The target was the pollen allergen Lol p 3 from Lolium perenne.

Target sequence (residues cited without a prefix): TKVDLTVEKGSDAKTLVLNIKYTRPGDTLAEVELRQHGSEEWEPMTKKGNLWEVKSAKPLTGPMNFRFLSKGGMKNVFDEVIPTAFTVGKTYTPEYN

Starting antibody Fv (heavy chain H: and light chain L:, each numbered sequentially): VH: EVQLVQSGAEVKKPGASVKVSCKASGYTFSRYPMHWVRQAPGQGLEWIGGIRMTFGSTYYRRKFQGRVTMTADTSTSTVYMELSSLRSEDTAVYYCARESLLLPYSWGVLRYWGQGTLVTVSS VL: DVQVTQSPSSLSASVGDRVTITCRSSQSLLGRYDINELSWYLHKPGKAPQLLIYDASNRLSGVPDRFSGSGSGTDFTLTISSLQPEDFATYYCLQHLQYPYTFGQGTKVEIK

Predicted structure:
């Protein structure tokens, strides 16, 4: 399973909007969760059209980790994909992709 | 202290439905998925499915698809499993079990378990 | 689906014996960051299952040192270094890499 995460317009210190390219043969992305640096909790992202979105009451702290559940039931986690100081328009790719 | 307390034993006839409850306490209810596992007499443990309250999503073992429904009531911190069209082979002890995050890159470790609910299906 | 097979199905042992139980998966359970998504449970009649070893080799806090887990990929082992009277139970491995989660068929450890 491979992912590419592109930070989209609408993202700011408290909001992350992602276009996620999820590549797994014969399978599609079902659920996306984010875990901030220092957090013990996975937070859901909401699907809005073709994009995934999370809004936080406090500024998001990176490096941010992501985990995915496919419609086929496959689970994957990717460590430290998006930094606190992300760039809108940039595509972030996990080191172990 | 995490506690999972299940509803009492049930006796049902073939073709009926049963709804088993699992009341959770000692943690933030919606934060952790809940799973259901059963053991029929003389058989091993069998995973039935799980509910992820964060997304409102459910995942079922294929043999139960169409007969099982898992729901949650956040106001009472209770998860329910309903199994319909009961057969004698559905006689089992049914357990709820909660996931724990014990390692940051791991999913699905079932650390906390309810006490079990015996469901007997007999004519 | 991932299939998981335990060996043996049952065994007889005496207090003090070293016991090994194996679990084999139809596909690798090694996830990212070297985490194997396989865990071991103990089950006694009339009681809920109890987690012993998580993610192949990590002993849950409070589980006695005589229990250990090892293995990676497709082959996993639970070892009880010196069997105690309270260890007579049925042991299960569980793969939790992907849905549906699947248990091994169980290994019943009986007093000799």
């Amino acid at each position: 399973t491979k992912v590419d995460l592109t930070v989209e317009k609408g993202s700011d210190a408290k909001t992350l909007v992602l276009n996620i390219k999820y590549t797994r043969p014969g399978d599609t992305l079902a659920e996306v969760e984010l875990r901030q640096h220092g957090s013990e909790e996975w937070e859901p992202m909401t699907k809005k059209g073709n994009l995934w979105e999370v809004k936080s009451a406090k500024p998001l702290t990176g490096p941010m980790n992501f985990r995915f559940l496919s419609k086929g039931g496959m689970k994957n986690v990717f460590d430290e994909v998006i930094p606190t100081a992300f760039t809108v328009g940039k595509t972030y790719t996990p080191e172990y992709n | 202290e995490v506690q999972l307390v299940q509803s009492g034993a049930e006796v049902k006839k073939p073709g009926a439905s049963v709804k088993v409850s699992c009341k959770a306490s000692g943690y933030t209810f919606s934060r952790y998925p809940m799973h259901w596992v059963r053991q029929a007499p003389g058989q091993g443990l069998e995973w039935i499915g799980g509910i992820r309250m964060t997304f409102g999503s459910t995942y079922y073992r294929r043999k139960f698809q169409g007969r099982v429904t898992m729901t949650a009531d956040t106001s009472t911190s209770t998860v329910y499993m309903e199994l319909s069209s009961l057969r004698s082979e559905d006689t089992a002890v049914y357990y709820c079990a909660r996931e724990s995050l014990l390692l940051p890159y791991s999913w699905g470790v079932l650390r906390y378990w309810g006490q079990g609910t015996l469901v007997t299906v007999s004519s | 689906d991932v299939q998981v097979t335990q060996s043996p199905s049952s065994l007889s042992a005496s207090v003090g014996d070293r016991v090994t139980i194996t679990c084999r998966s139809s596909q690798s359970l090694l996830g990212r960051y070297d985490i194997n998504e396989l865990s071991w449970y103990l089950h006694k009649p009339g009681k809920a299952p109890q987690l012993l070893i998580y993610d192949a080799s990590n002993r849950l806090s409070g589980v006695p040192d005589r229990f250990s887990g090892s293995g990676s990929g497709t082959d996993f082992t639970l070892t009880i270094s010196s069997l105690q009277p309270e260890d007579f139970a049925t042991y299960y491995c569980l793969q939790h890499l992907q849905y549906p989660y699947t248990f091994g068929q169980g290994t019943k450890v009986e007093i000799k």

All structures and outcomes were computed rather than measured, with each effect judged by comparing how the predicted interfaces scored.

The first mutant, H:R52N with H:W107L, scored about level with the start and was not kept. In CDR-H2, asparagine gave up the arginine's salt bridges to E31 and E33, but hydrogen-bonded to E31 and removed a positive charge near R67. In CDR-H3, the tryptophan had lain against R67, F68, L69 and K75, with a backbone hydrogen bond to K75. Leucine lost that bond, F68 and L69, while reaching N76 and V77. Gains and losses may have cancelled.

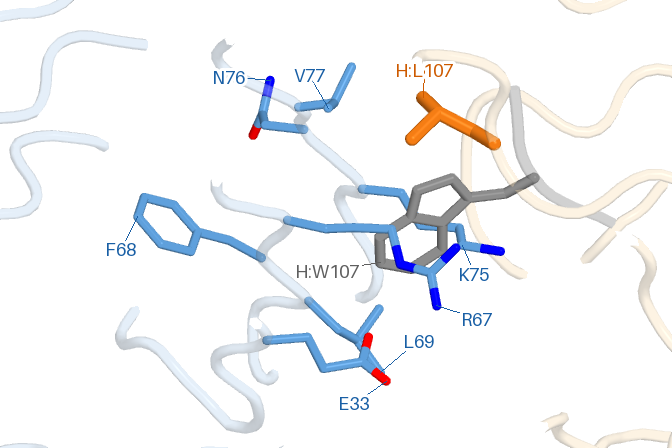
H:W107L near R67, F68, L69 and K75, with the old side chain gray, the new one orange and target residues blue. The close-ups each come from a single predicted structure, whose polar contacts are dashed; the discussion ignores those that don't recur across predictions.

Combining H:F55R, H:Y59A and L:Y33Q gave a mutant that scored far below the start. Three aromatic rings went at once: H:F55 had covered E31, E33 and P44, H:Y59 had met E31 and L69, and L:Y33 had rested on V77, F78, D79 and Y96. The antibody could no longer be placed reliably, and no single replacement could be blamed.

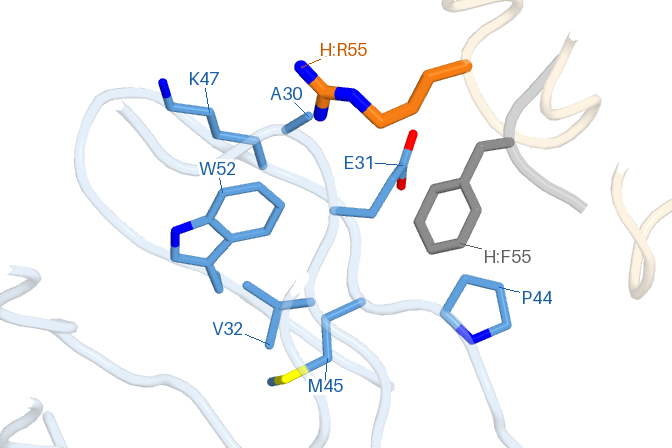
H:F55R beside E31, V32, P44 and W52.

With H:S57T, H:Y105G and H:G108D, the design scored on a par with the start, which remained the best design so far. Threonine preserved the serine's hydrogen bond to E31. Glycine lost the tyrosine's packing against V77 and D79, though a backbone hydrogen bond reached D79. The aspartate, where glycine had only grazed K75, formed a salt bridge with R67 that perhaps compensated.

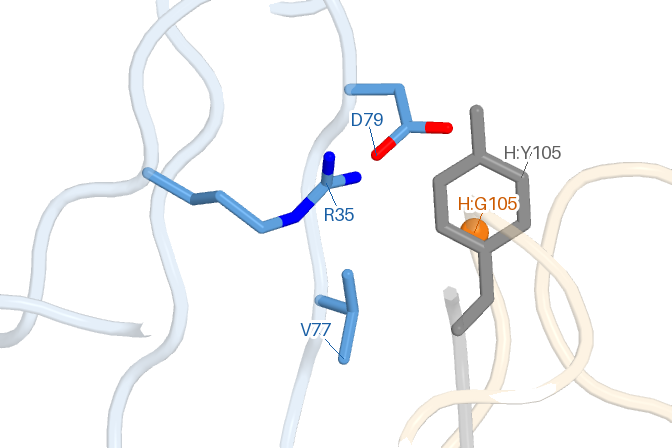
H:Y105G with R35, V77 and D79.

Pairing H:R52N with H:W107Q scored below the start. Asparagine again bonded to E31, while glutamine kept only R67 and K75 of the tryptophan's partners. This mutant differed from the first only at H:107, suggesting that the site suited hydrophobic leucine better than polar glutamine.

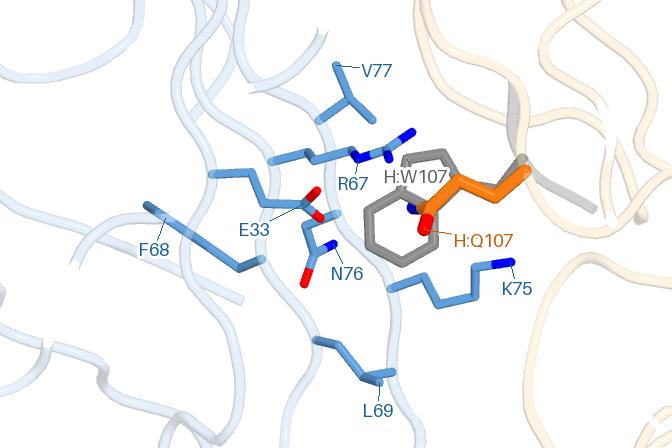
H:W107Q near R67, F68, L69 and K75.

A mutant carrying H:F55G and H:W107Q scored far below the start. Its docking was too uncertain for new contacts to be read. Both replacements removed large rings, so stripping packing from two separate patches, around P44 and around L69, was a plausible cause.

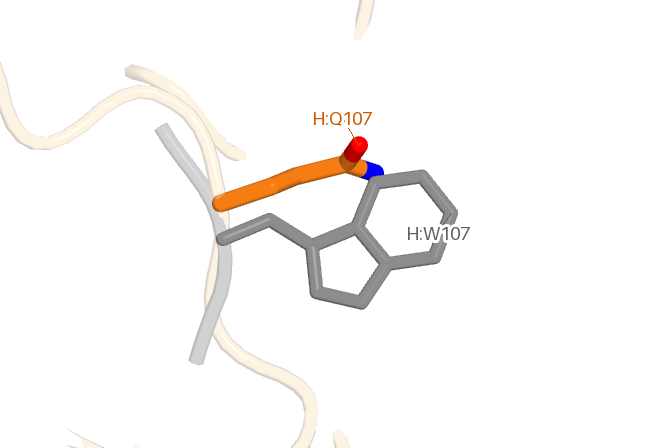
H:W107Q, with the old binder overlaid on the new pose and no target residue near enough to draw.

The replacements H:R31H, H:S106E and L:Y33M together scored below the start. Histidine in CDR-H1 reduced a salt bridge with E41 to a hydrogen bond. The glutamate found no steady partner, although serine had brushed R67. In CDR-L1, methionine retained much of the tyrosine's packing but lost F78 and the hydrogen bond to the D79 backbone. Any of these could have contributed.

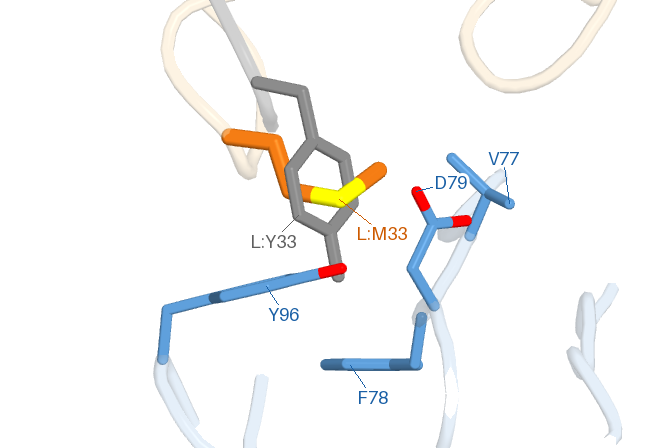
L:Y33M beside V77, F78, D79 and Y96.

On its own, H:W107E scored below the start, though with some doubt. Glutamate formed salt bridges with R67 and K75 and kept the backbone hydrogen bond, but no longer reached F68 or L69. Matching the charges apparently did not repay the loss of the broad indole surface.

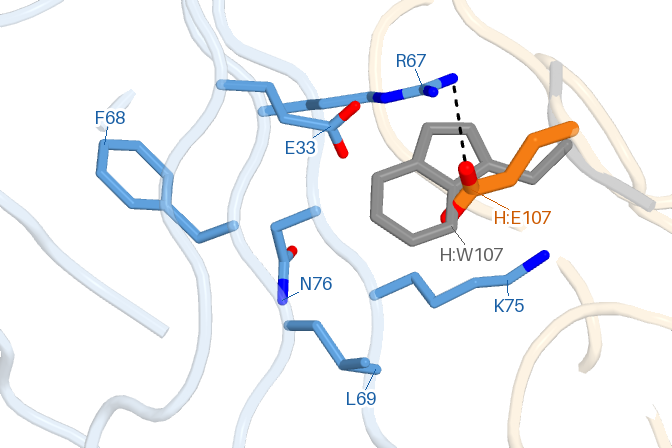
H:W107E with R67, F68, L69 and K75.

The mutant with H:R52N, L:R32N and L:Q98M scored above the start and became the best design so far. H:N52 again exchanged salt bridges and a nearby like charge for a hydrogen bond to E31. L:R32 had bonded to the backbones of T1 and Y96 and touched F78; the shorter asparagine bonded to the V77 backbone and nestled against V77, F78 and Y96. In CDR-L3, methionine lay against M74 as glutamine had, offering a more hydrophobic partner. All three were carried forward, their separate shares unknown.

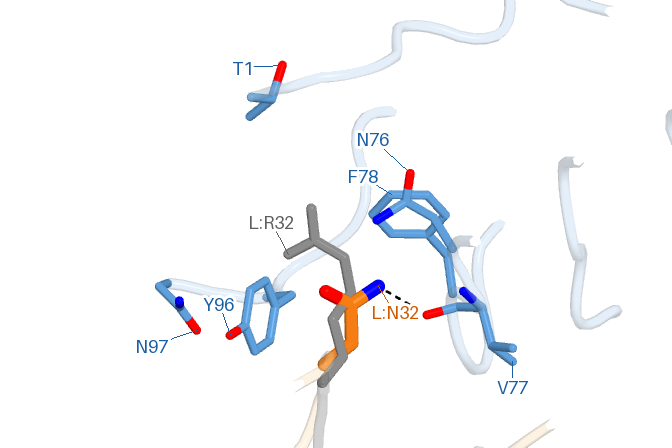
L:R32N near T1, V77, F78 and Y96.

Adding H:W107F and L:N32P produced a mutant that scored below the best design so far. Phenylalanine held R67, K75 and V77 but lost F68, L69 and the backbone hydrogen bond. Proline, which has no hydrogen-bond donor, lost the link to the V77 backbone and touched only N76 and V77. Either replacement might have been responsible.

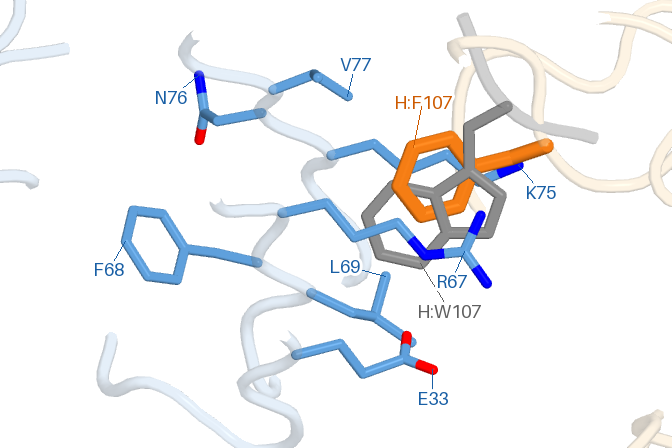
H:W107F among R67, F68, L69, K75 and V77.

The single replacement H:R31K scored above the best design so far and was carried forward. Lysine kept the salt bridge to E41 without the arginine's packing there. Elsewhere, H:Y105 gained contact with V77 and L:Y101 with K75, while L:L97 lost contacts. These mixed shifts did not clearly explain the gain.

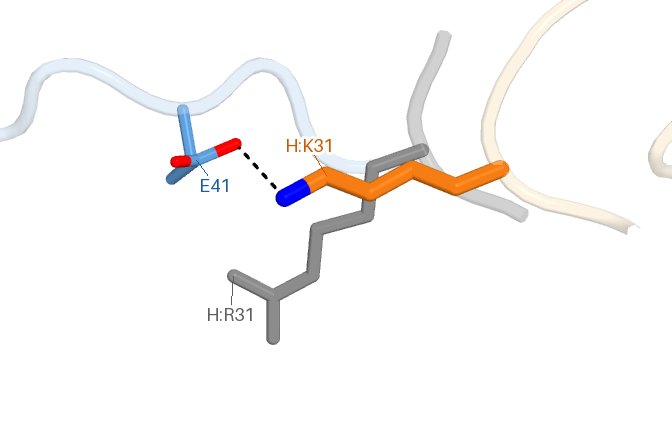
H:R31K beside E41.

Next, H:K31R, L:H96D and L:M98Q scored below the best design so far. Arginine kept the E41 salt bridge and added a bond to the W42 backbone. Aspartate preserved the histidine's backbone hydrogen bond to K75, and glutamine still touched M74. The direct contacts offered little explanation, although the mutant undid the previously favorable lysine.

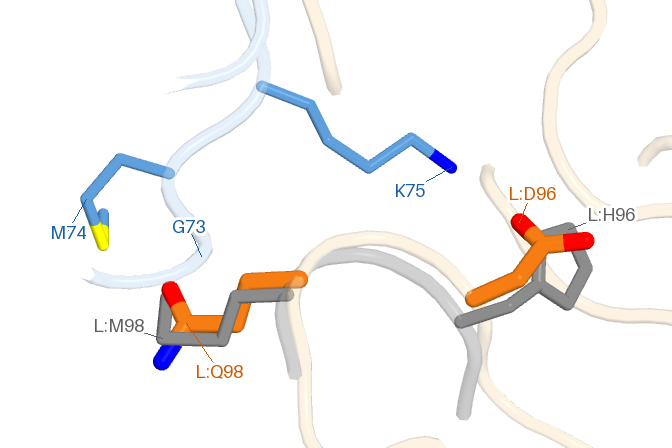
L:M98Q and L:H96D with G73, M74 and K75.

L:Y101D scored about the same as the best design so far and was not adopted. This CDR-L3 tyrosine had both hydrogen-bonded to K75 and leaned against it, whereas aspartate made a salt bridge. K75 seemed to accept either kind of polar partner here.

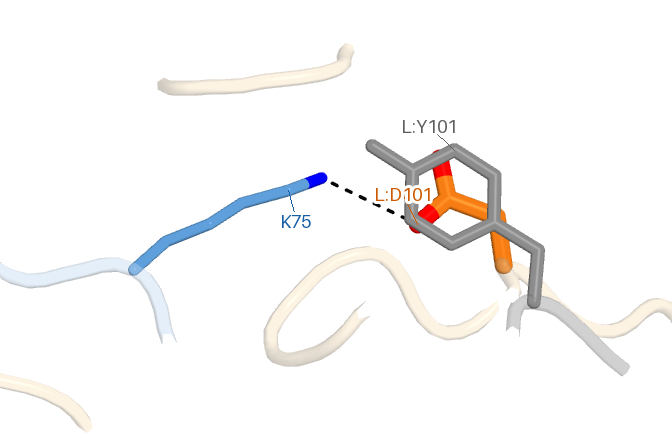
L:Y101D beside K75.

Together, H:K31R and L:G31L scored above the best design so far, and both were kept. The E41 salt bridge persisted. In CDR-L1, glycine had made no lasting contact, whereas leucine settled against K75 and V77, and nearby L:Y33 gained a hydrogen bond to D79 while losing F78. Only the leucine distinguished this mutant from the lower-ranked H:R52N, L:R32N, L:Q98M design, so its added hydrophobic packing was the likely benefit.

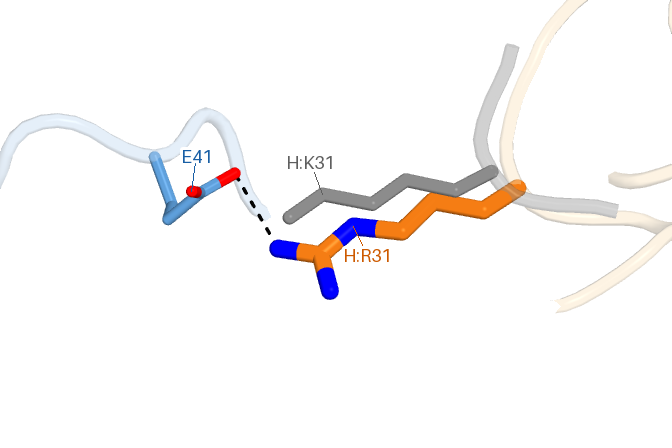
H:K31R next to E41.

Made alone on this background, L:N32P scored slightly below the best design so far. Proline gave up the asparagine's packing and hydrogen bond at V77 and merely grazed Y96. Its neighbors suffered too: L:L31 lost K75 and V77, and L:Y33 lost a bond to D79, suggesting that the rigid ring had shifted the loop.

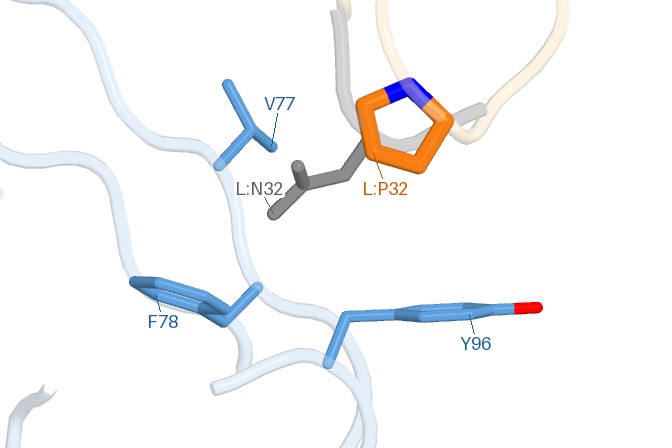
L:N32P near V77, F78 and Y96.

H:W107E, now made in the best design so far, scored far below it. Salt bridges to R67 and K75 formed again, but the packing against F68, L69 and K75 went, as did the backbone hydrogen bond. H:P104 and H:Y105 also lost contacts with R35. Wider disturbance of CDR-H3 may explain why the penalty was clearer than on the starting background.

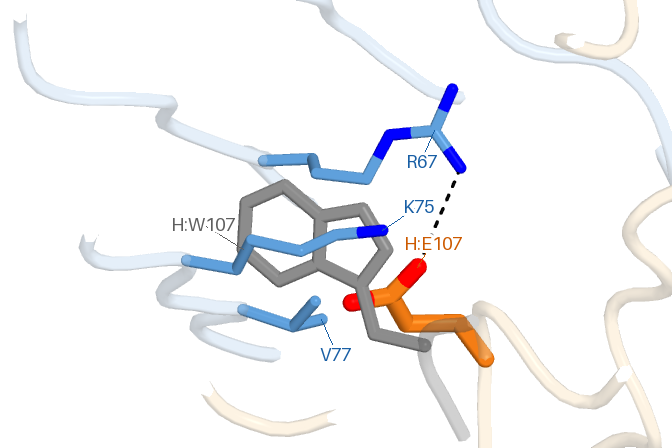
H:W107E with R67, K75 and V77, the old binder overlaid on the new pose.

The best design overall carried H:R52N, L:G31L, L:R32N and L:Q98M. It scored far above the start, with a confidently predicted interface.

Its sequence was: VH: EVQLVQSGAEVKKPGASVKVSCKASGYTFSRYPMHWVRQAPGQGLEWIGGINMTFGSTYYRRKFQGRVTMTADTSTSTVYMELSSLRSEDTAVYYCARESLLLPYSWGVLRYWGQGTLVTVSS VL: DVQVTQSPSSLSASVGDRVTITCRSSQSLLLNYDINELSWYLHKPGKAPQLLIYDASNRLSGVPDRFSGSGSGTDFTLTISSLQPEDFATYYCLQHLMYPYTFGQGTKVEIK

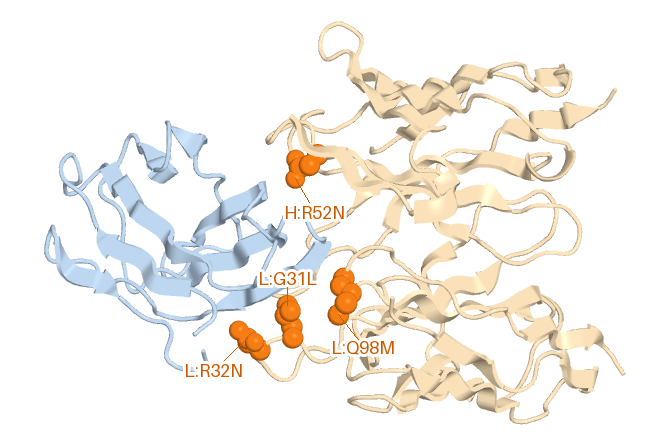
The final complex, with the target pale blue, the binder pale orange and side chains that differ from the start as orange spheres.

The predictions favored a binder built around tryptophan at H:107, spanning R67, F68, L69, K75 and V77; no substitute tried there was seen to reach F68 or L69. They also favored retaining the aromatic set of H:F55, H:Y59 and L:Y33, although these were changed only in combinations. Around that core, the preferred pattern was a positive side chain at H:31 for E41, neutral hydrogen-bonding groups at H:52 and H:57 for E31, leucine at L:31, asparagine at L:32 for the V77 backbone, and a polar partner for K75 at L:101. Methionine at L:98 fitted against M74, though its own contribution was never isolated. The changes to avoid, by these predictions, were glutamate or glutamine at H:107, proline at L:32, and the removal of several interface rings at once.